Researcher: The target is a tautomerase family protein from Gammaproteobacteria.

Target sequence: MPLLTFDLIEGRTEQEIKTLLDAAHRAVLRAFEVPERDRYQIVHENKAHHMVIDDTGLGLTRSRDLVVVRVYTSPRSEAQKQRFFAILQGELAEHCGLSGDDLMVSIISNQKGDWSFGRGVAQYLTGDL

Starting minibinder sequence: MSEAVFENLHQLMINNIIRFAKADGKDKDAQATPEEVYAMVLKDGTPEQIERIEALNAVFEAVYAAFQ

Backbone model:
Amino acid sequence: MPLLTFDLIEGRTEQEIKTLLDAAHRAVLRAFEVPERDRYQIVHENKAHHMVIDDTGLGLTRSRDLVVVRVYTSPRSEAQKQRFFAILQGELAEHCGLSGDDLMVSIISNQKGDWSFGRGVAQYLTGDL
Amino acid sequence: MSEAVFENLHQLMINNIIRFAKADGKDKDAQATPEEVYAMVLKDGTPEQIERIEALNAVFEAVYAAFQ
Repeated sequence: MPLLTFDLIEGRTEQEIKTLLDAAHRAVLRAFEVPERDRYQIVHENKAHHMVIDDTGLGLTRSRDLVVVRVYTSPRSEAQKQRFFAILQGELAEHCGLSGDDLMVSIISNQKGDWSFGRGVAQYLTGDL
Repeated sequence: MSEAVFENLHQLMINNIIRFAKADGKDKDAQATPEEVYAMVLKDGTPEQIERIEALNAVFEAVYAAFQ
């Protein structure tokens, strides 16, 4: 089910965005046990001054390539979340050239009953999913 | 498995072995992460990556045994 939102600073091409979204979906599949077609991704392109993401005292060097990812999902184990952070960073580095200093991720957990995929039905509660 | 992904998983395993040892072997989440990384690399790793993760897993097993 995971729904991902990507906050980017504007300037990437359509192909660069496609590559980023494909890499992130591979990380979801590898870290979480979800069907390949469970792909829900929204990109927000922002003006640079509308994103303020500091280094959290970690000595990070953020650039205009900054990517902030929010992941809405049912509860995942600590091990699954740690693998997701590691795999996502590796995929984005390999395929997008993204520095690890430019990736921030937050996972927001809810329950399966908090989802409706359409028609006003909670498909996990009806047994359709 | 891509080398960037493998190196991150390898480091994640190291970090959690240290965390497990610092908790005197009592942190089940710190224990689970090395086990699950090892299984993932065995499934999807290249022969060289498997060899490297096997070496790291031997370290984890020794640390685990120290707290039994």

Modeller: All structures and outcomes here are computed predictions, not experimental measurements.

Researcher: What does L12V/D29Q do to the binder? Leu12 rests against target Gln82 and Arg83, while Asp29 touches the similarly charged target Glu78.

Modeller: It is predicted to be very harmful, so the starting design remains the reference. No reliable binding arrangement emerges. Glutamine removes a possible repulsion, but the shorter valine may give up packing, and the two effects cannot be separated.

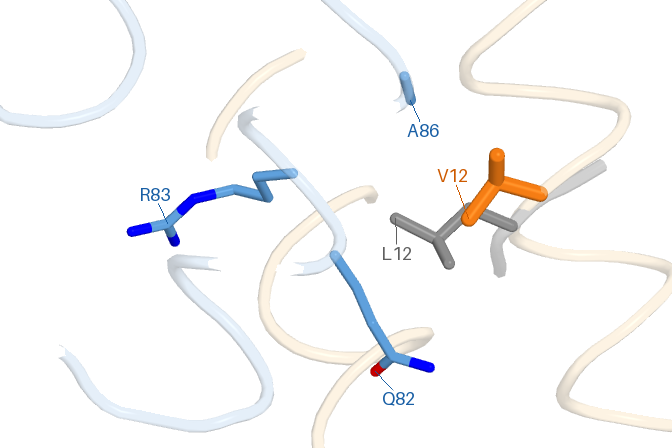
L12V beside target Gln82, Arg83 and Ala86, with the old side chain gray, the new one orange and target residues blue. In every panel, a dashed line is a polar contact in that particular model; the text goes by what most predictions agree on, which may be fewer bonds.

Researcher: And N8T/A30H? Binder Asn8 touches target Ala86 and hydrogen-bonds to its backbone and to target Gln89. Binder Ala30 only grazes target Glu78.

Modeller: The calculation strongly disfavors it and cannot place the binder with confidence. Threonine may be too short to reproduce the hydrogen bonds of the asparagine amide, though the histidine could also contribute.

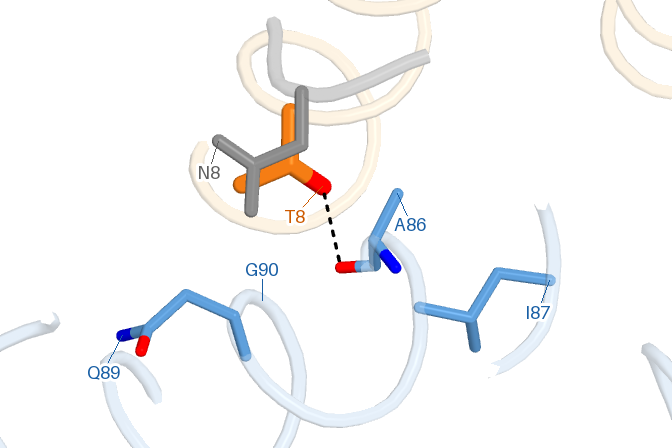
N8T with target Ala86, Ile87, Gln89 and Gly90.

Researcher: What about A4K/A32M/F67Y? Binder Ala4 sits against target Gly90, Ala32 brushes target Ala79, and Phe67 has no persistent target contact.

Modeller: The predicted effect is strongly negative, and the new contacts are uncertain. Alanine facing glycine lets two helices approach closely, so lysine might crowd that spot.

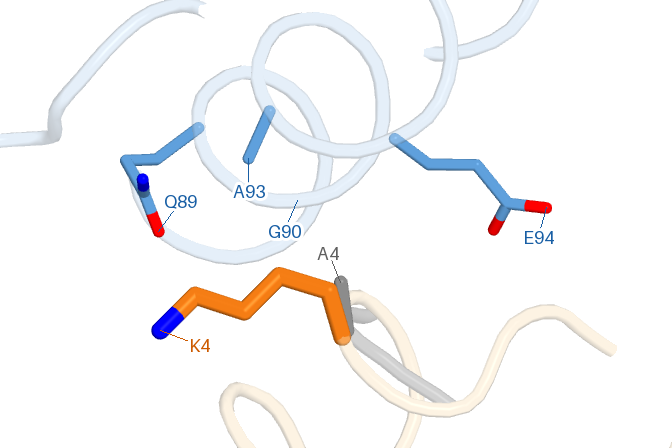
A4K near target Gln89, Gly90, Ala93 and Glu94.

Researcher: N8D/L12I/R19A changes the binder's hydrogen-bonding Asn8, its packing Leu12, and Arg19, which forms a salt bridge with target Glu78. How does it fare?

Modeller: It is heavily disfavored, with no dependable pose. Aspartate lacks the amide's hydrogen-bond donor and alanine cannot form a salt bridge, so the binder's first helix probably loses several supports together.

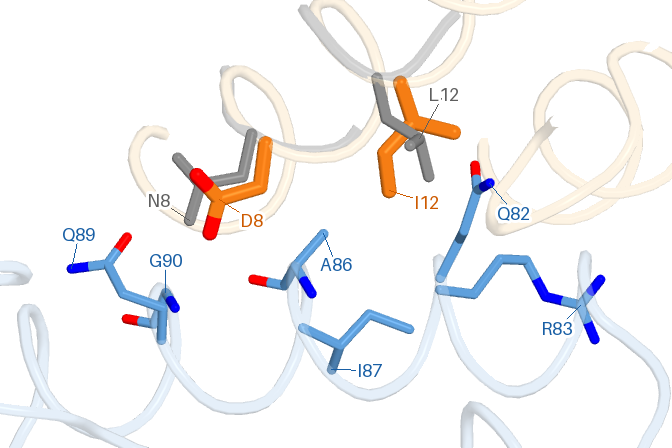
N8D/L12I overlaid on the reference pose, near target Gln82, Arg83, Ala86 and Gln89.

Researcher: In R19F/E36D/M40I, binder Arg19 starts out paired with target Glu78, and Glu36 with target Arg83. Binder Met40 lies against target Arg30, Arg83 and Ile87. What happens?

Modeller: This design is predicted to be harmful, and its placement is unresolved. Phenylalanine cannot replace a charge pair, and aspartate, although still acidic, may not reach as well as glutamate.

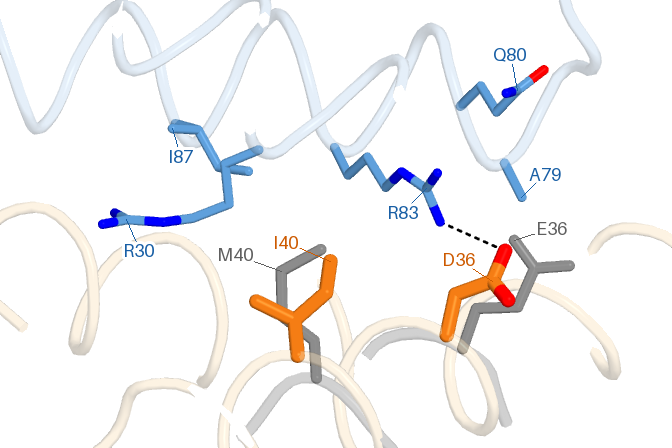
E36D/M40I with target Arg30, Ala79, Arg83 and Ile87.

Researcher: What of V5L/L12I? Binder Val5 nestles against target Ile87, Gly90 and Glu91, and Leu12 against target Gln82 and Arg83.

Modeller: The predicted effect is large and negative, without a trustworthy complex. Both positions stay hydrophobic, which suggests that shape matters at one or both: leucine is longer than valine, and isoleucine branches closer to the backbone than leucine.

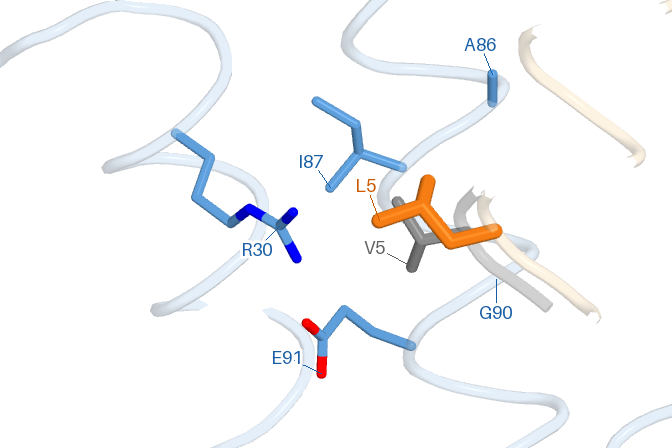
V5L among target Ile87, Gly90 and Glu91.

Researcher: And L12D/R19H, at the binder's leucine on target Gln82 and Arg83 and its arginine paired with target Glu78?

Modeller: It is strongly disfavored by the calculation. No new charge pair can be established, because the pose is uncertain. Aspartate likely sacrifices nonpolar packing, and the shorter, mostly neutral histidine is a poor stand-in for arginine.

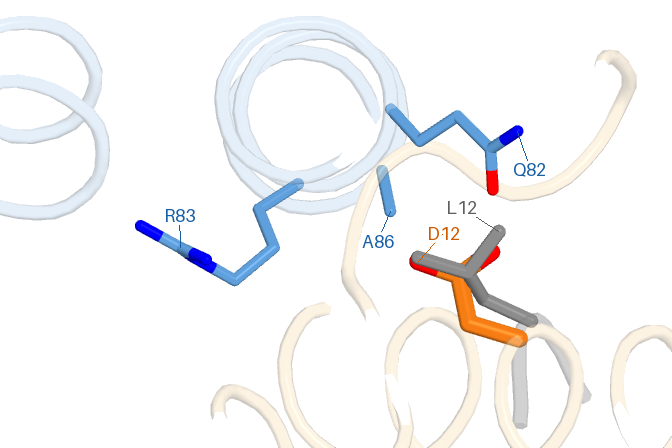
L12D overlaid on the reference pose, beside target Gln82, Arg83 and Ala86.

Researcher: L12E/R19N/D29S changes those same two binder residues, plus Asp29 next to target Glu78. What is predicted?

Modeller: Considerable harm, again with no settled placement. Any relief from removing the negative charge at binder position 29 seems insufficient to offset replacing the leucine and arginine.

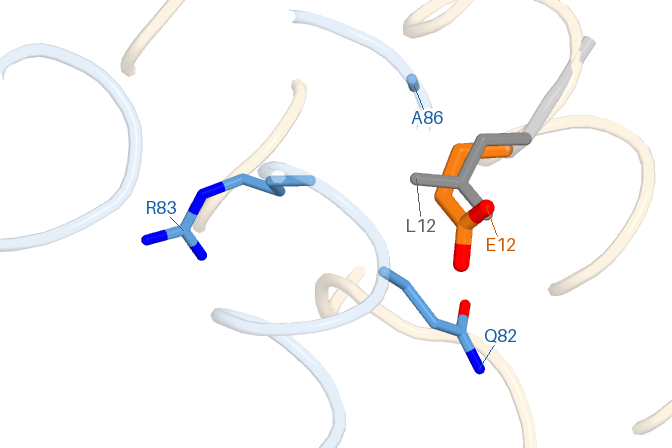
L12E superimposed on the reference pose, with target Gln82, Arg83 and Ala86.

Researcher: How about K28F/E54K? Neither Lys28, in the binder's second helix, nor Glu54, in its third, consistently touches the target.

Modeller: The predicted effect is strongly negative, and the binder has no reliable pose. The interface contacts do not explain this result.

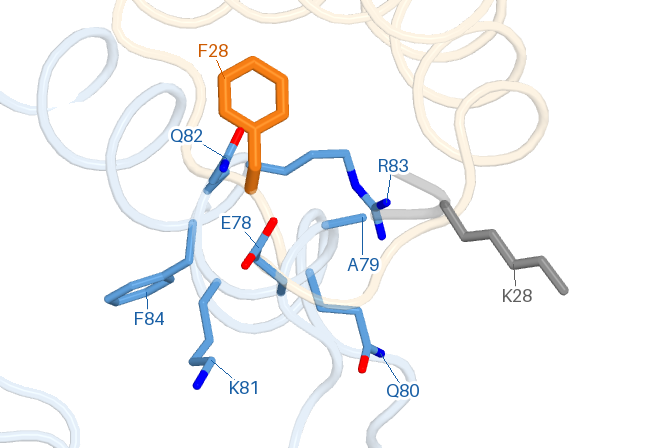
K28F overlaid on the reference pose, with target residues Glu78 through Phe84.

Researcher: What does A4R/N16Y/V37E do? Binder Ala4 meets target Gly90, Asn16 hydrogen-bonds to target Gln82, and Val37 makes no lasting target contact.

Modeller: It is predicted to be very harmful, leaving the contacts undefined. Arginine and tyrosine may be too bulky for these sites, and the amide's hydrogen bond may be lost.

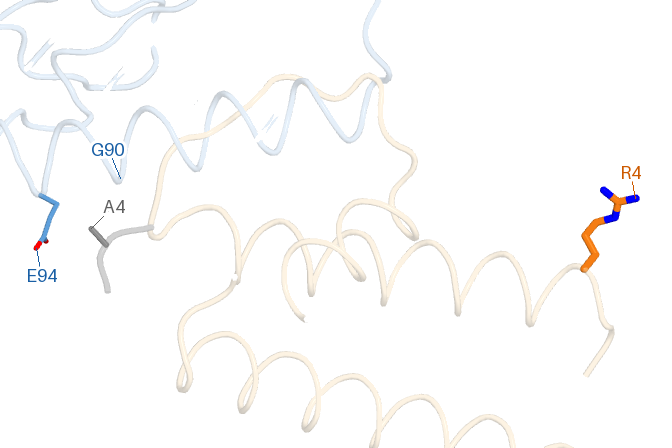
A4R placed on the reference pose, near target Gly90 and Glu94.

Researcher: And L12F/N16D/M40F? Binder Leu12 and Asn16 both contact target Gln82, while Leu12 and Met40 both lean on target Arg83.

Modeller: The calculation disfavors it by a wide margin and gives no convincing arrangement. Rigid aromatic rings may fit poorly where more flexible chains sit, and aspartate changes both charge and hydrogen bonding.

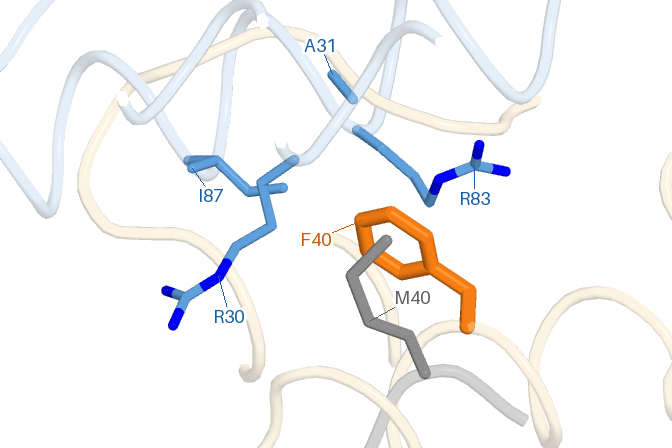
M40F overlaid on the reference pose, with target Arg30, Ala31, Arg83 and Ile87.

Researcher: V5L/T33V changes binder Val5, against target Ile87, Gly90 and Glu91, and binder Thr33, which lightly touches target Ala79 and Gln82. How does it compare?

Modeller: Its predicted effect is negative, with an uncertain pose. Both designs containing V5L do worse, hinting that valine fits better, but neither isolates that substitution.

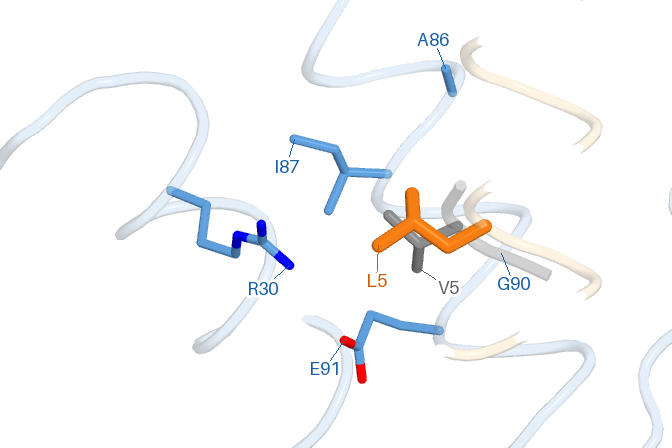
V5L with target Ala86, Ile87, Gly90 and Glu91.

Researcher: What about A4K/A30P, at the binder alanines that rest on target Gly90 and skim target Glu78?

Modeller: It is heavily disfavored, and no new contacts can be trusted. Lysine may again be too large, while proline lacks a backbone hydrogen-bond donor and could disturb the binder's second helix.

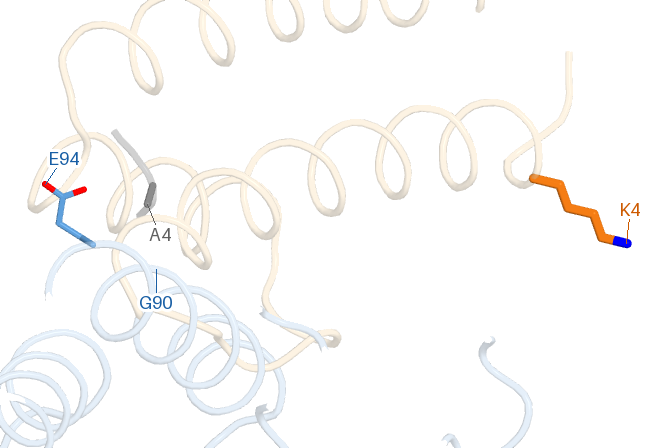
A4K superimposed on the reference pose, beside target Gly90 and Glu94.

Researcher: And L9F/D29N? Binder Leu9 contacts target Ile87, and Asp29 lies beside target Glu78.

Modeller: The pair is predicted to be harmful, so the reference is still the starting design. With the placement unclear, I can only infer that phenylalanine may fit less well against isoleucine. None of the designs neutralizing Asp29 is favored, but each carries other substitutions.

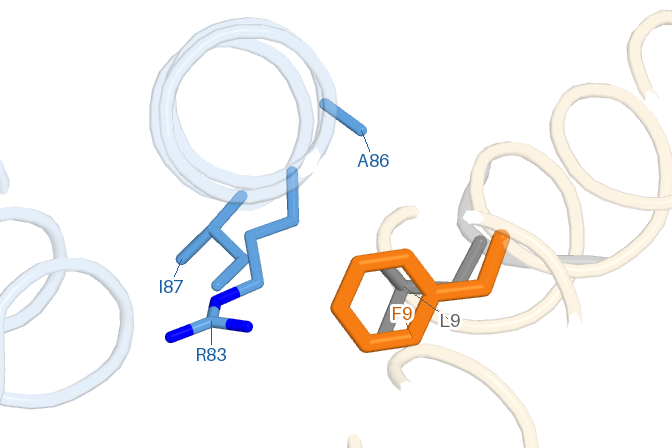
L9F near target Arg83, Ala86 and Ile87.

Researcher: What does M40D/E51A/V63I do? Binder Met40 lies against target Arg30, Arg83 and Ile87, while Glu51 and Val63, in the binder's third helix, have no regular target contact.

Modeller: The predicted effect is strongly positive, and all three substitutions pass into a new reference. Binder Asp40 touches target Arg30 and forms salt bridges with both it and target Arg83. Binder Thr33 and Glu36 also gain packing against target Ala79, while binder Ala51 and Ile63 stay out of steady contact. A carboxylate plausibly suits two neighbouring arginines better than a hydrophobic chain does, although this design does not isolate M40D.

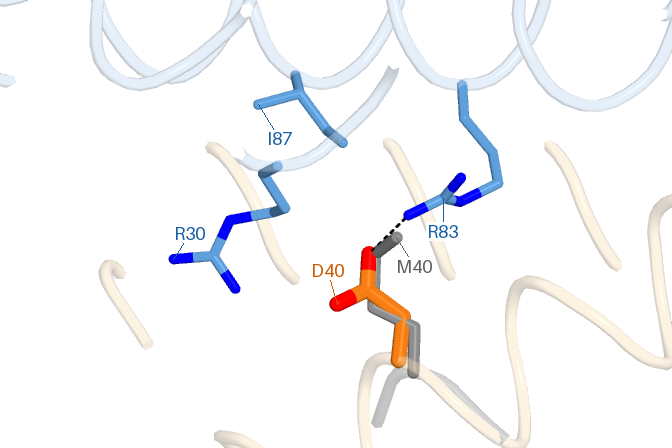
M40D with target Arg30, Arg83 and Ile87.

Researcher: On that reference, what about A32T/F67K? Binder Ala32 only brushes target Ala79, and Phe67 has no stable target contact.

Modeller: It is predicted to be helpful and becomes the reference. Binder Thr32 now sits against target Ala79, while Lys67 makes no lasting contact. Binder Asp40 loses its packing and salt bridge with target Arg30 but stays paired with target Arg83. Threonine may fill a small gap, though replacing phenylalanine with lysine could matter too.

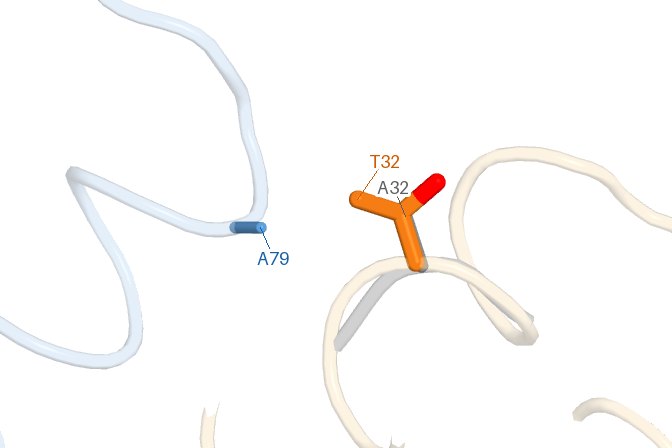
A32T beside target Ala79.

Researcher: And N8L/D40V? Binder Asn8 hydrogen-bonds to the target's Ala86 backbone and Gln89, and binder Asp40 pairs with target Arg83.

Modeller: The calculation strongly disfavors it, so the reference stands. No dependable complex emerges, probably because these nonpolar side chains can supply neither the hydrogen bonds nor the salt bridge.

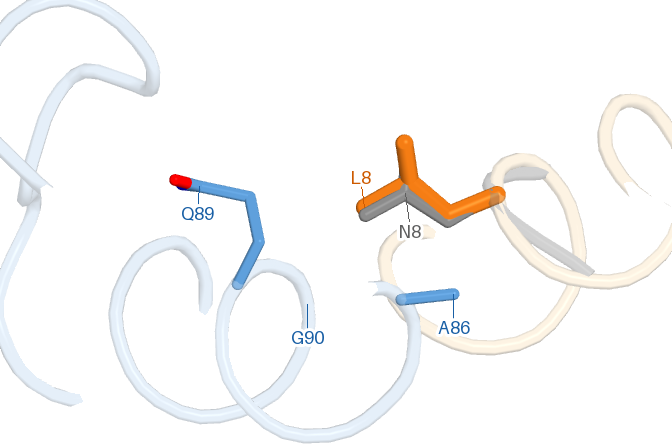
N8L with target Ala86, Gln89 and Gly90.

Researcher: Which design is best overall?

Modeller: The one carrying A32T/M40D/E51A/V63I/F67K, which is strongly favored over the start and has a confidently predicted interface.

Its sequence: MSEAVFENLHQLMINNIIRFAKADGKDKDAQTTPEEVYADVLKDGTPEQIARIEALNAVFEAIYAAKQ

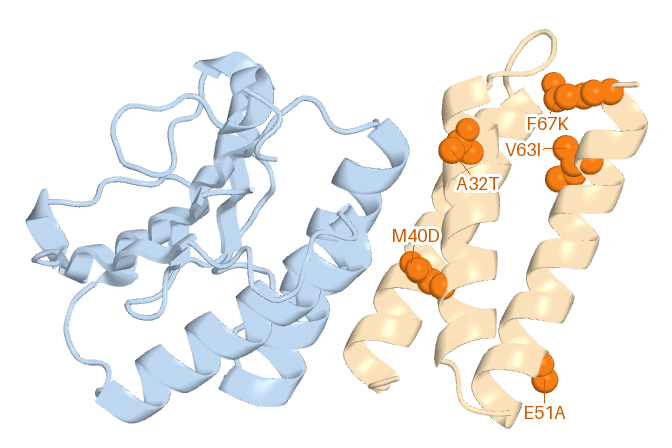
The whole final complex, with the target pale blue, the binder pale orange and side chains that differ from the start as orange spheres.

Researcher: What does this target want from a binder?

Modeller: The predictions favor two binder helices meeting the target's helical stretch from Glu78 to Glu94. On the first, they favor keeping small Ala4 and compact Val5 by target Gly90, aliphatic Leu9 on target Ile87, and Leu12 on target Gln82 and Arg83. The binder's Asn8 and Asn16 amides supply hydrogen bonds, and its positive Arg19 meets target Glu78.

On the second helix, they favor modest side chains near target Ala79 and acids facing the target's arginines. In the best design, binder Thr32 and Thr33 both contact that alanine, and Thr33 hydrogen-bonds to target Gln82. Binder Glu36 and Asp40 pair with target Arg83, and binder Asp44 with target Arg30.

The predictions disfavor designs that enlarge binder positions 4, 5 or 9, replace Leu12, give up the first helix's polar contacts, or put isoleucine, phenylalanine or valine at position 40. Since every design combines substitutions, these preferences are inferences, but together they favor preserving the first helix's close fit and offering negative charge to the target's arginine patch.